The target is an AA1-like domain-containing protein from Pleosporales.

Target sequence: MYLTTAILTTTLLTTLTSATIILGHANYNDGHKDTAVWIQGQDACAYTYMGHDSPCAYNGGNFVASNTFHYRIVNCDNGQPFTLQNEDGSKNAEAVLNPIDDLVHCPGGYTMGQTWVF

Starting antibody Fv, numbered sequentially along each chain: VH: QVQLVQSGAEVKKPGSSVKVSCKASGGTSSNYLISWVRQAPGQGLEWMGWILIGWGMTNYAQKFQGRVIITADESSNTAYMELNSLKSEDTAVYYCAKFFKDKDERLGYPVLAALGIWGQGTMVTVSS VL: DIVLTQTPLSLPVSLGDQASISCRSSQSLLSSDGNTYLHWYLQKPGQSPKLLIYKVSNRFSGVPDRFSGSGSGTDFTLKISRVEAEDLGVYFCSQNTQGFRTTFGAGTKLELK

The predicted pose of the binder on its target:
């Protein structure tokens, strides 16, 4: 009964053990990029690969995050905002553009750049 | 610190196009969100659009939709703003600007807040 | 797009006066992250705009503490407690609430009487 009062006043679904999903790029020294997802606060360098272009184009937008949950990114064709779906197809969140320009430097010579937060 | 350096002043005839460059130096991120803002002489500030470098995504103000094309060359950290079908009312100083990263202690993660870094401006004069 | 209305458009002052500038938006500037993305800029003749206040009340780096911002929802105020000569110029409010789509107020010229 105590876990909810301060948490529920600002971000009901995002503060109830839900993961915040980050969408961005892994930038490699040869200039190629991976479209990448990772969980906020976890190791971005262990990102989930989502292809080289639109996240919706890779595996139909389906991925398994590092928390082992299945998600899908949809609504890429009409621009913004992208939509994150839960495994059951219900809406988890709409993407918020948050292109932080600090890069995470990874072992192996690549960097992670955040662009969208779900 | 990131600095934004713009191309030099231009004089153009009505009906022509102009392409202004904005080079980001001192930064290393391919995720730059660069905005373009113009100001006619004696007038206020007018947002034209932005580009998200690294994603090839743009967003344009409705007033400029169809006339403005914002592009970028990621390898040189340079954004470009092209304005077509110029008219005398397009005479203005054109700025590029970058959002300031705010460490927002309440959220516990940073956000982009306001345009904190501005280029020096590029005067474009459209006259017959 | 969100319209910002500044008042007054011209504000004549004497050095040492308190100055107050209003910005009113056509809709709430509160974002889903709980931030309000309302900002203030100063532009001096021949210069690029310079950020003064971001997210309603936060002073940008190097901005003197005589500048303060306040407000919520749709009504916002910039105050200068004691105007100095270097404060003269045009003040703009701005917002970027919806996907960083930006709008500006028309500006308030702070000038000597």
């Amino acid at each position: 009964m105590y876990l909810t009062t301060a948490i529920l006043t600002t971000t009901l679904l995002t503060t109830l053990t839900s993961a915040t999903i980050i969408l961005g790029h892994a930038n490699y020294n040869d200039g190629h990029k991976d479209t990448a997802v990772w969980i906020q606060g976890q190791d971005a360098c262990a990102y989930t690969y989502m292809g080289h272009d639109s996240p919706c184009a890779y595996n139909g937008g389906n991925f398994v995050a590092s928390n082992t949950f299945h998600y899908r990114i949809v609504n890429c064709d009409n621009g913004q905002p992208f939509t994150l779906q839960n495994e059951d197809g219900s809406k988890n969140a709409e993407a918020v553009l948050n292109p932080i320009d600090d890069l995470v430097h990874c072992p192996g010579g690549y960097t992670m750049g955040q662009t969208w937060v779900f | 610190q990131v600095q934004l350096v713009q191309s030099g002043a231009e004089v153009k005839k009505p009906g022509s196009s102009v392409k202004v460059s904005c080079k980001a130096s001192g930064g290393t991120s391919s995720n730059y969100l660069i905005s373009w803002v113009r100001q006619a002489p004696g007038q206020g500030l007018e947002w034209m659009g932005w580009i998200l470098i690294g994603w090839g995504m743009t967003n344009y103000a409705q007033k400029f939709q169809g006339r403005v094309i914002i592009t970028a060359d990621e390898s040189s950290n340079t954004a470009y703003m092209e304005l077509n079908s110029l008219k005398s009312e397009d005479t203005a100083v054109y700025y590029c600007a970058k959002f300031f990263k705010d460490k927002d202690e309440r959220l516990g993660y940073p956000v982009l807040a306001a345009l904190g870094i501005w280029g020096q401006g590029t005067m474009v004069t459209v006259s017959s | 797009d969100i319209v910002l209305t500044q008042t007054p458009l011209s504000l004549p002052v004497s050095l040492g006066d308190q100055a107050s500038i209003s910005c009113r938006s056509s809709q709430s500037l509160l974002s889903s992250d709980g931030n309000t993305y309302l900002h203030w800029y100063l532009q001096k003749p021949g210069q690029s705009p310079k950020l003064l206040i971001y997210k309603v009340s936060n002073r940008f780096s190097g901005v003197p503490d005589r500048f303060s911002g306040s407000g919520s929802g749709t009504d916002f105020t910039l105050k200068i407690s004691r105007v100095e000569a270097e404060d003269l110029g045009v003040y703009f409010c701005s917002q970027n609430t919806q996907g960083f789509r930006t709008t500006f107020g028309a500006g308030t010229k702070l000038e000597l009487k």

All structures and binding outcomes are computational predictions, not measurements.

## Round 1: VH Asn31Glu and Leu112Phe

In the starting design, the initial reference, VH Asn31 (CDR-H1) grazes target Pro99 and Gly113 to Thr115, while VH Leu112 (CDR-H3) rests on target Pro99. Predicted affinity decreases sharply. The mutant cannot be placed confidently, so no contacts explain the loss; added charge or aromatic bulk could be responsible.

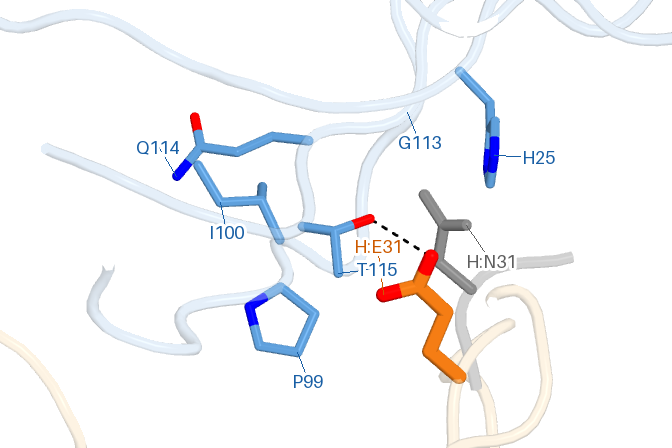
VH Asn31Glu near target Pro99 and Thr115, with the old side chain gray, the new one orange and target residues blue. In every panel, a dashed line is a polar contact in that particular model; the text follows the consensus of the predictions, so the two can differ.

## Round 2: VH Asn31Glu and Pro110Ile

Asn31Glu recurs, now with a mutation of VH Pro110, which packs against target Ile100 and hydrogen-bonds through its backbone to target Asn98. The ranking is essentially unchanged. VH Glu31 bonds to target Thr115 but approaches the like-charged target Asp101, and VH Ile110 makes only glancing contact. Since glutamate is tolerated here, Leu112Phe is the likelier cause of the previous loss.

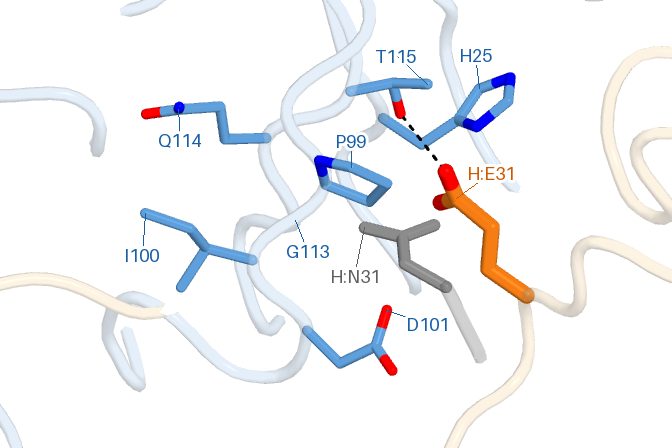
VH Asn31Glu near target Asp101 and Thr115.

## Round 3: VH Lys101Gln and Arg106Ser

VH Lys101 lies against target Ile100 and forms a salt bridge with target Asp102; VH Arg106 has no stable contact. The mutant ranks higher and becomes the reference. VH Gln101 retains Ile100, adds packing on target Asp101 and hydrogen-bonds to its backbone, while VH Ser106 remains unengaged. A neutral amide may suit this loop better than a charge, although the two mutations are not separated.

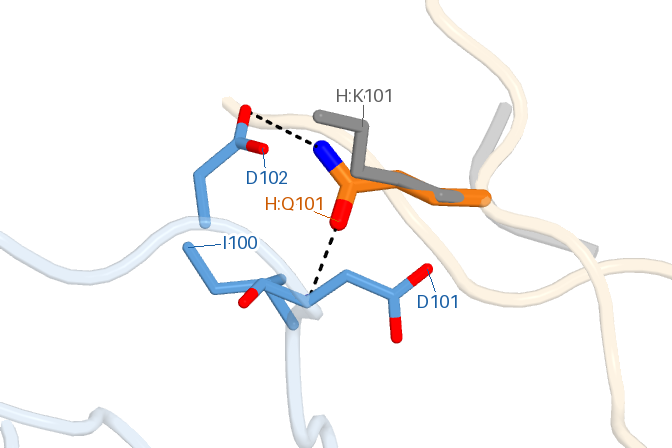
VH Lys101Gln beside target Ile100, Asp101 and Asp102.

## Round 4: VH Gly108Leu and Leu112Val

VH Gly108 brushes target Gln40, and VH Leu112 contacts target Pro99. Predicted affinity holds steady, and the reference stays. VH Leu108 finds no partner, whereas the smaller VH Val112 packs on target Asn98 and Pro99 and bonds to Asn98 through its backbone. The loss of VH Ser29's hydrogen bond to target Asp101 may offset these gains.

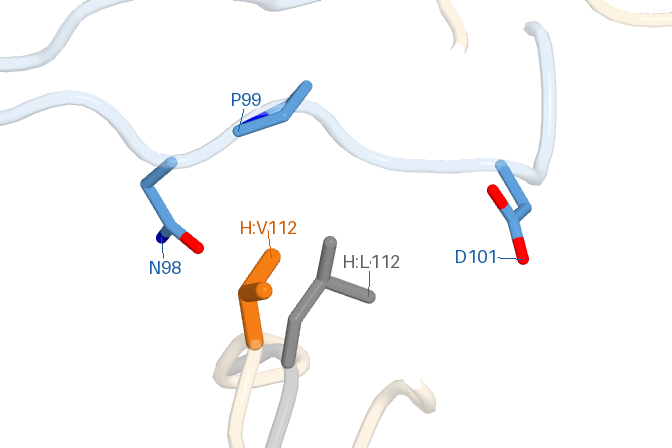
VH Leu112Val beside target Asn98 and Pro99.

## Round 5: VH Gly54Ser and Pro110Asp

The backbones of VH Gly54 (CDR-H2) and VH Pro110 bond to target Lys33 and Asn98, respectively. Predicted affinity increases, and both mutations are carried forward. Both bonds survive, although VH Asp110 sits near the like-charged target Asp102. The benefit may be indirect: VH Asn31 now bonds to the backbone of target Ile100, and VH Tyr32 packs on target Asp101.

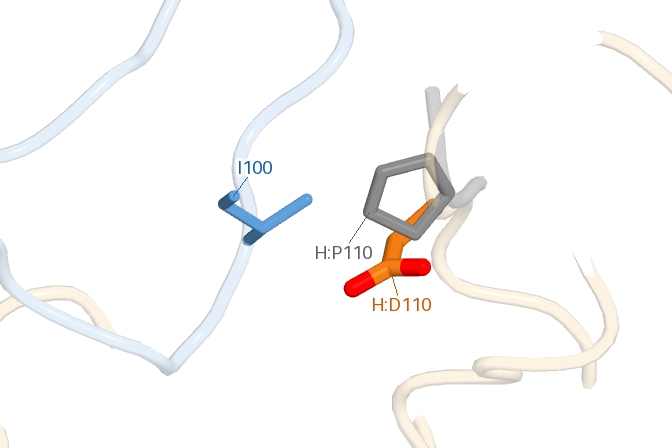
VH Pro110Asp beside target Ile100.

## Round 6: VH Ser29Met and Ser30Gly

VH Ser29 hydrogen-bonds to the backbone of target Asp101, and VH Ser30 lightly touches target Asn27 and Leu103. This pair ranks level with the reference and is not retained. Neither new residue engages the target consistently, suggesting that the serine contacts are dispensable.

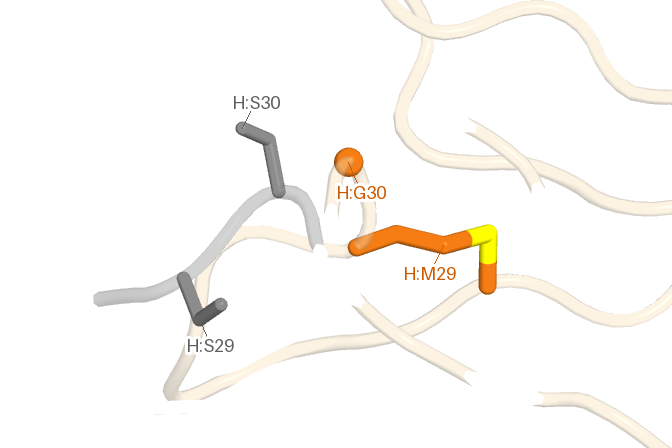
VH Ser29Met and Ser30Gly, with the old binder superposed on the new pose and no target residue close enough to draw.

## Round 7: VH Asn31Ile and VL Gly99Trp

VH Asn31 now bonds to the backbones of target Ile100 and Gln114, while VL Gly99 (CDR-L3) skims target Leu97. The result ranks lower. VL Trp99 reaches target Gln80, Pro81 and Trp116, but VH Ile31, whose side chain cannot hydrogen-bond, disengages. The lost bonds plausibly outweigh the new packing, though the tryptophan may carry its own cost.

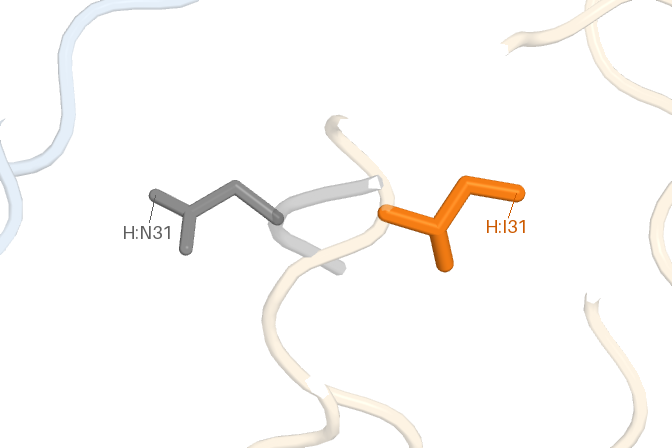
VH Asn31Ile, with the old binder superposed on the new pose and no target residue within drawing range.

## Round 8: VH Ser54Gly and Gln101Asn

VH Ser54 bonds to target Lys33 through its backbone; VH Gln101 packs along target Ile100 to Asp102 and bonds to both aspartates. Predicted affinity decreases. VH Gly54 makes only faint contact, and VH Asn101 keeps only Ile100, perhaps because it is one methylene too short. The reversion to glycine also undoes part of round 5, so either mutation may contribute.

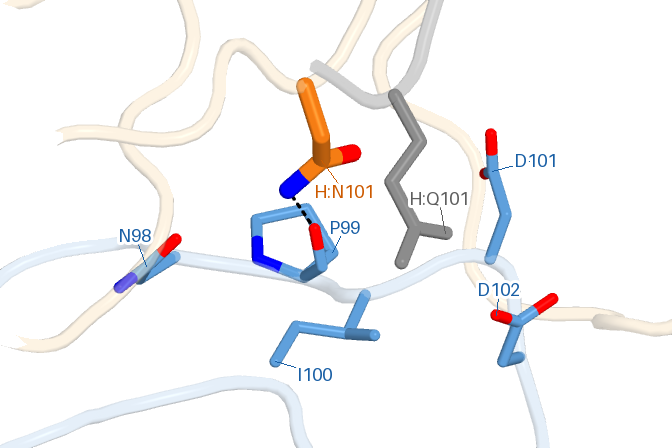
VH Gln101Asn alongside target Asn98 to Asp102.

## Round 9: VH Trp55Phe and Met57Leu

VH Trp55 covers target Leu23, Gly24, His25, Pro55, Thr115 and Trp116 and bonds to Thr115; VH Met57 contacts target Leu97 and Trp116. There is little change in predicted affinity, and the reference stands. VH Phe55 packs only on His25, and VH Leu57 scarcely reaches its partners. The contacts do not explain why so much packing can be lost without penalty.

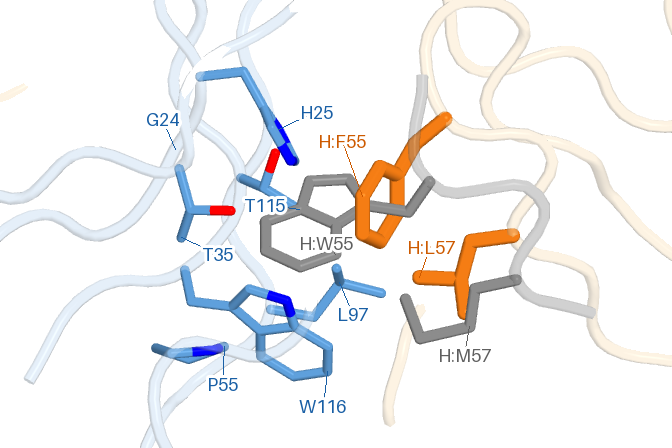
VH Trp55Phe and Met57Leu near target His25, Leu97, Thr115 and Trp116.

## Round 10: VH Leu112Pro and VL Phe100His

VH Leu112 rests on target Pro99, and VL Phe100 on target Leu97 and Pro99. Ranking higher, the mutant replaces the reference. VH Pro112 packs on target Asn98, while VL His100 preserves the Leu97 packing and adds a bond to its backbone. VH Gln101 exchanges its bonds to the aspartates for one to the backbone of target Pro99. A compact, rigid proline and a ring able to hydrogen-bond may together fit this segment more closely.

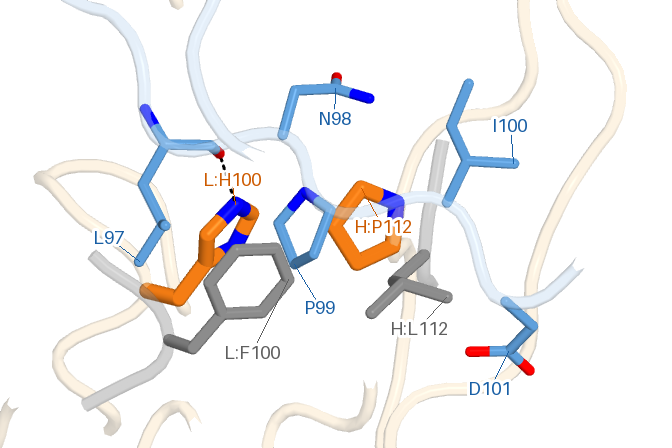
VH Leu112Pro and VL Phe100His along target Leu97 to Asp101.

## Round 11: VH Ser29Phe and Leu115Phe

VH Ser29 packs on target Asp101 and bonds to its backbone, whereas VH Leu115 (CDR-H3) has no lasting contact. Predicted affinity increases, and both mutations enter the reference. Neither phenylalanine steadily touches the target, but VH Thr28 and Asn31 gain packing on target Leu103, and Asn31 also on target Gly113. The rings may act by repositioning the antibody's loops.

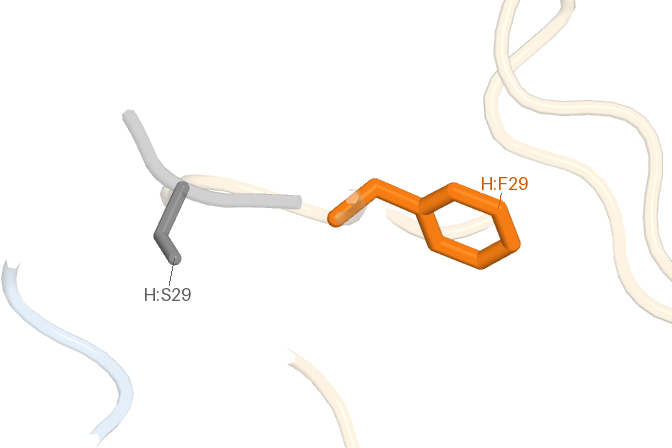
VH Ser29Phe, with the old binder superposed on the new pose and no target residue near enough to show.

## Round 12: VH Tyr32Ala and Leu52Thr

VH Tyr32 lies against target Asp101, and VH Leu52 spans target Leu97, Pro99, Thr115 and Trp116. The variant ranks below the reference. VH Ala32 loses contact and VH Thr52 keeps only Leu97. The smaller side chains probably leave gaps that new bonds from VH Ser54 to target His25 and Lys33 cannot compensate for.

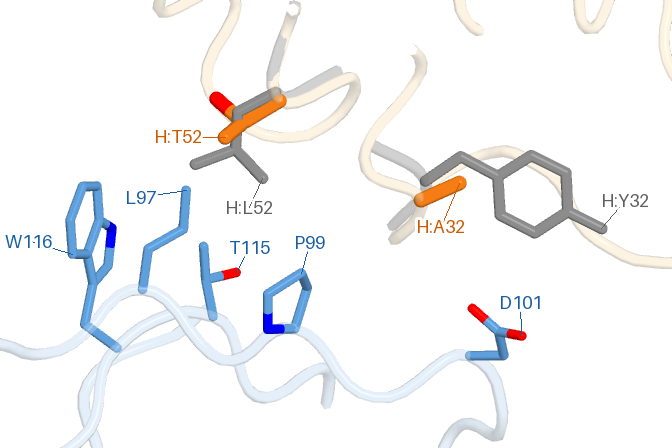
VH Leu52Thr and Tyr32Ala near target Leu97, Pro99, Asp101, Thr115 and Trp116.

## Round 13: VH Ser54Asp and Lys98Arg

VH Ser54 has its backbone bond to target Lys33, and VH Lys98 forms a salt bridge with target Asp101. Predicted affinity decreases. VH Asp54 adds a salt bridge to Lys33 and a bond to target His25, and VH Arg98 keeps the bridge to Asp101. However, VH Asn31 and Tyr32 lose their packing, suggesting that one or both larger residues disturb CDR-H1.

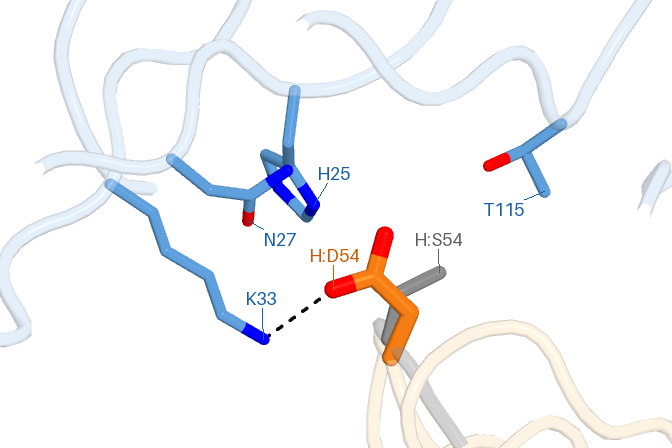
VH Ser54Asp near target His25 and Lys33.

## Round 14: VH Asn31Lys and Met57Val

VH Asn31 bonds to the backbones of target Ile100 and Gln114 and packs on target Leu103 and Gly113; VH Met57 contacts target Gln80 and Trp116. The mutant ranks far lower. VH Lys31 retains the packing and the Gln114 bond and reaches target Asp101, but loses the Ile100 bond. VH Val57 only grazes Gln80, and VH Leu33 leaves target Leu97. Leucine at VH 57 was tolerated in round 9, which points toward Lys31, although the shorter, branched valine may share responsibility.

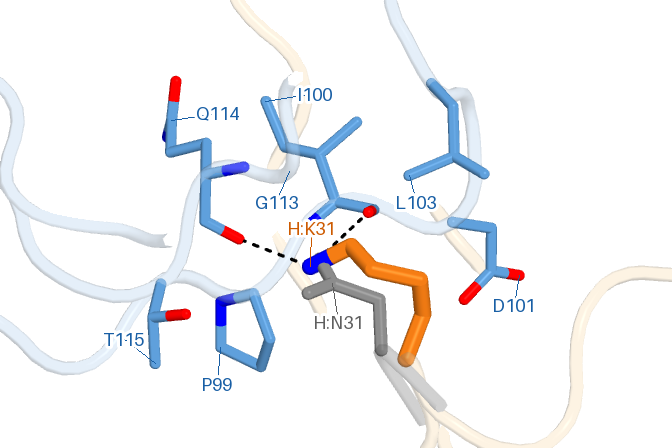
VH Asn31Lys among target Ile100, Asp101, Leu103, Gly113 and Gln114.

## Final design and target preferences

The best design, from round 11, ranks far above the start and has a confidently predicted interface. It carries VH Ser29Phe, Gly54Ser, Lys101Gln, Arg106Ser, Pro110Asp, Leu112Pro and Leu115Phe, together with VL Phe100His.

Final sequence: VH: QVQLVQSGAEVKKPGSSVKVSCKASGGTFSNYLISWVRQAPGQGLEWMGWILISWGMTNYAQKFQGRVIITADESSNTAYMELNSLKSEDTAVYYCAKFFQDKDESLGYDVPAAFGIWGQGTMVTVSS VL: DIVLTQTPLSLPVSLGDQASISCRSSQSLLSSDGNTYLHWYLQKPGQSPKLLIYKVSNRFSGVPDRFSGSGSGTDFTLKISRVEAEDLGVYFCSQNTQGHRTTFGAGTKLELK

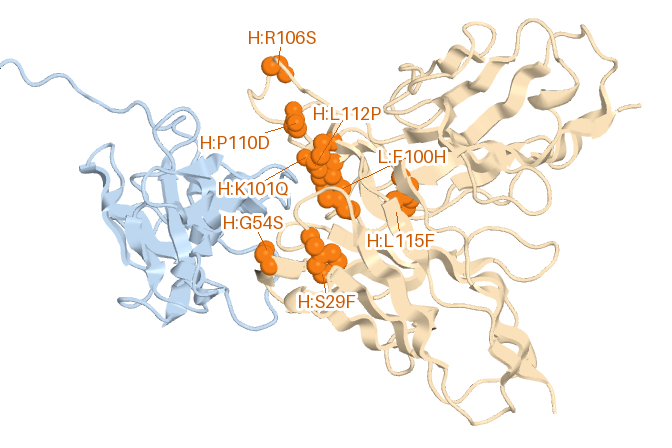
The final complex, with the target pale blue, the binder pale orange and side chains that differ from the start as orange spheres.

The predictions favor a binder that follows the target loop from Leu97 to Leu103, reaching its backbone with neutral polar side chains: Asn at VH 31, Gln at VH 101 and His at VL 100. Packing comes from a compact residue at VH 112, Tyr at VH 32 and Leu at VH 52, which links the loop to target Thr115 and Trp116. VH Trp55 and Met57 extend this surface, although Phe and Leu are tolerated there. Serine is favored at VH 54, and salt bridges from VH Lys98 to target Asp101 and VH Glu74 to target Lys33 complete the interface.

Because mutations were paired, individual preferences remain inferences. The predictions disfavor aromatic bulk at VH 112, Ile or Lys at VH 31, a shorter amide at VH 101, shrinking VH 32 and 52 together, and adding a salt bridge at the expense of CDR-H1 packing.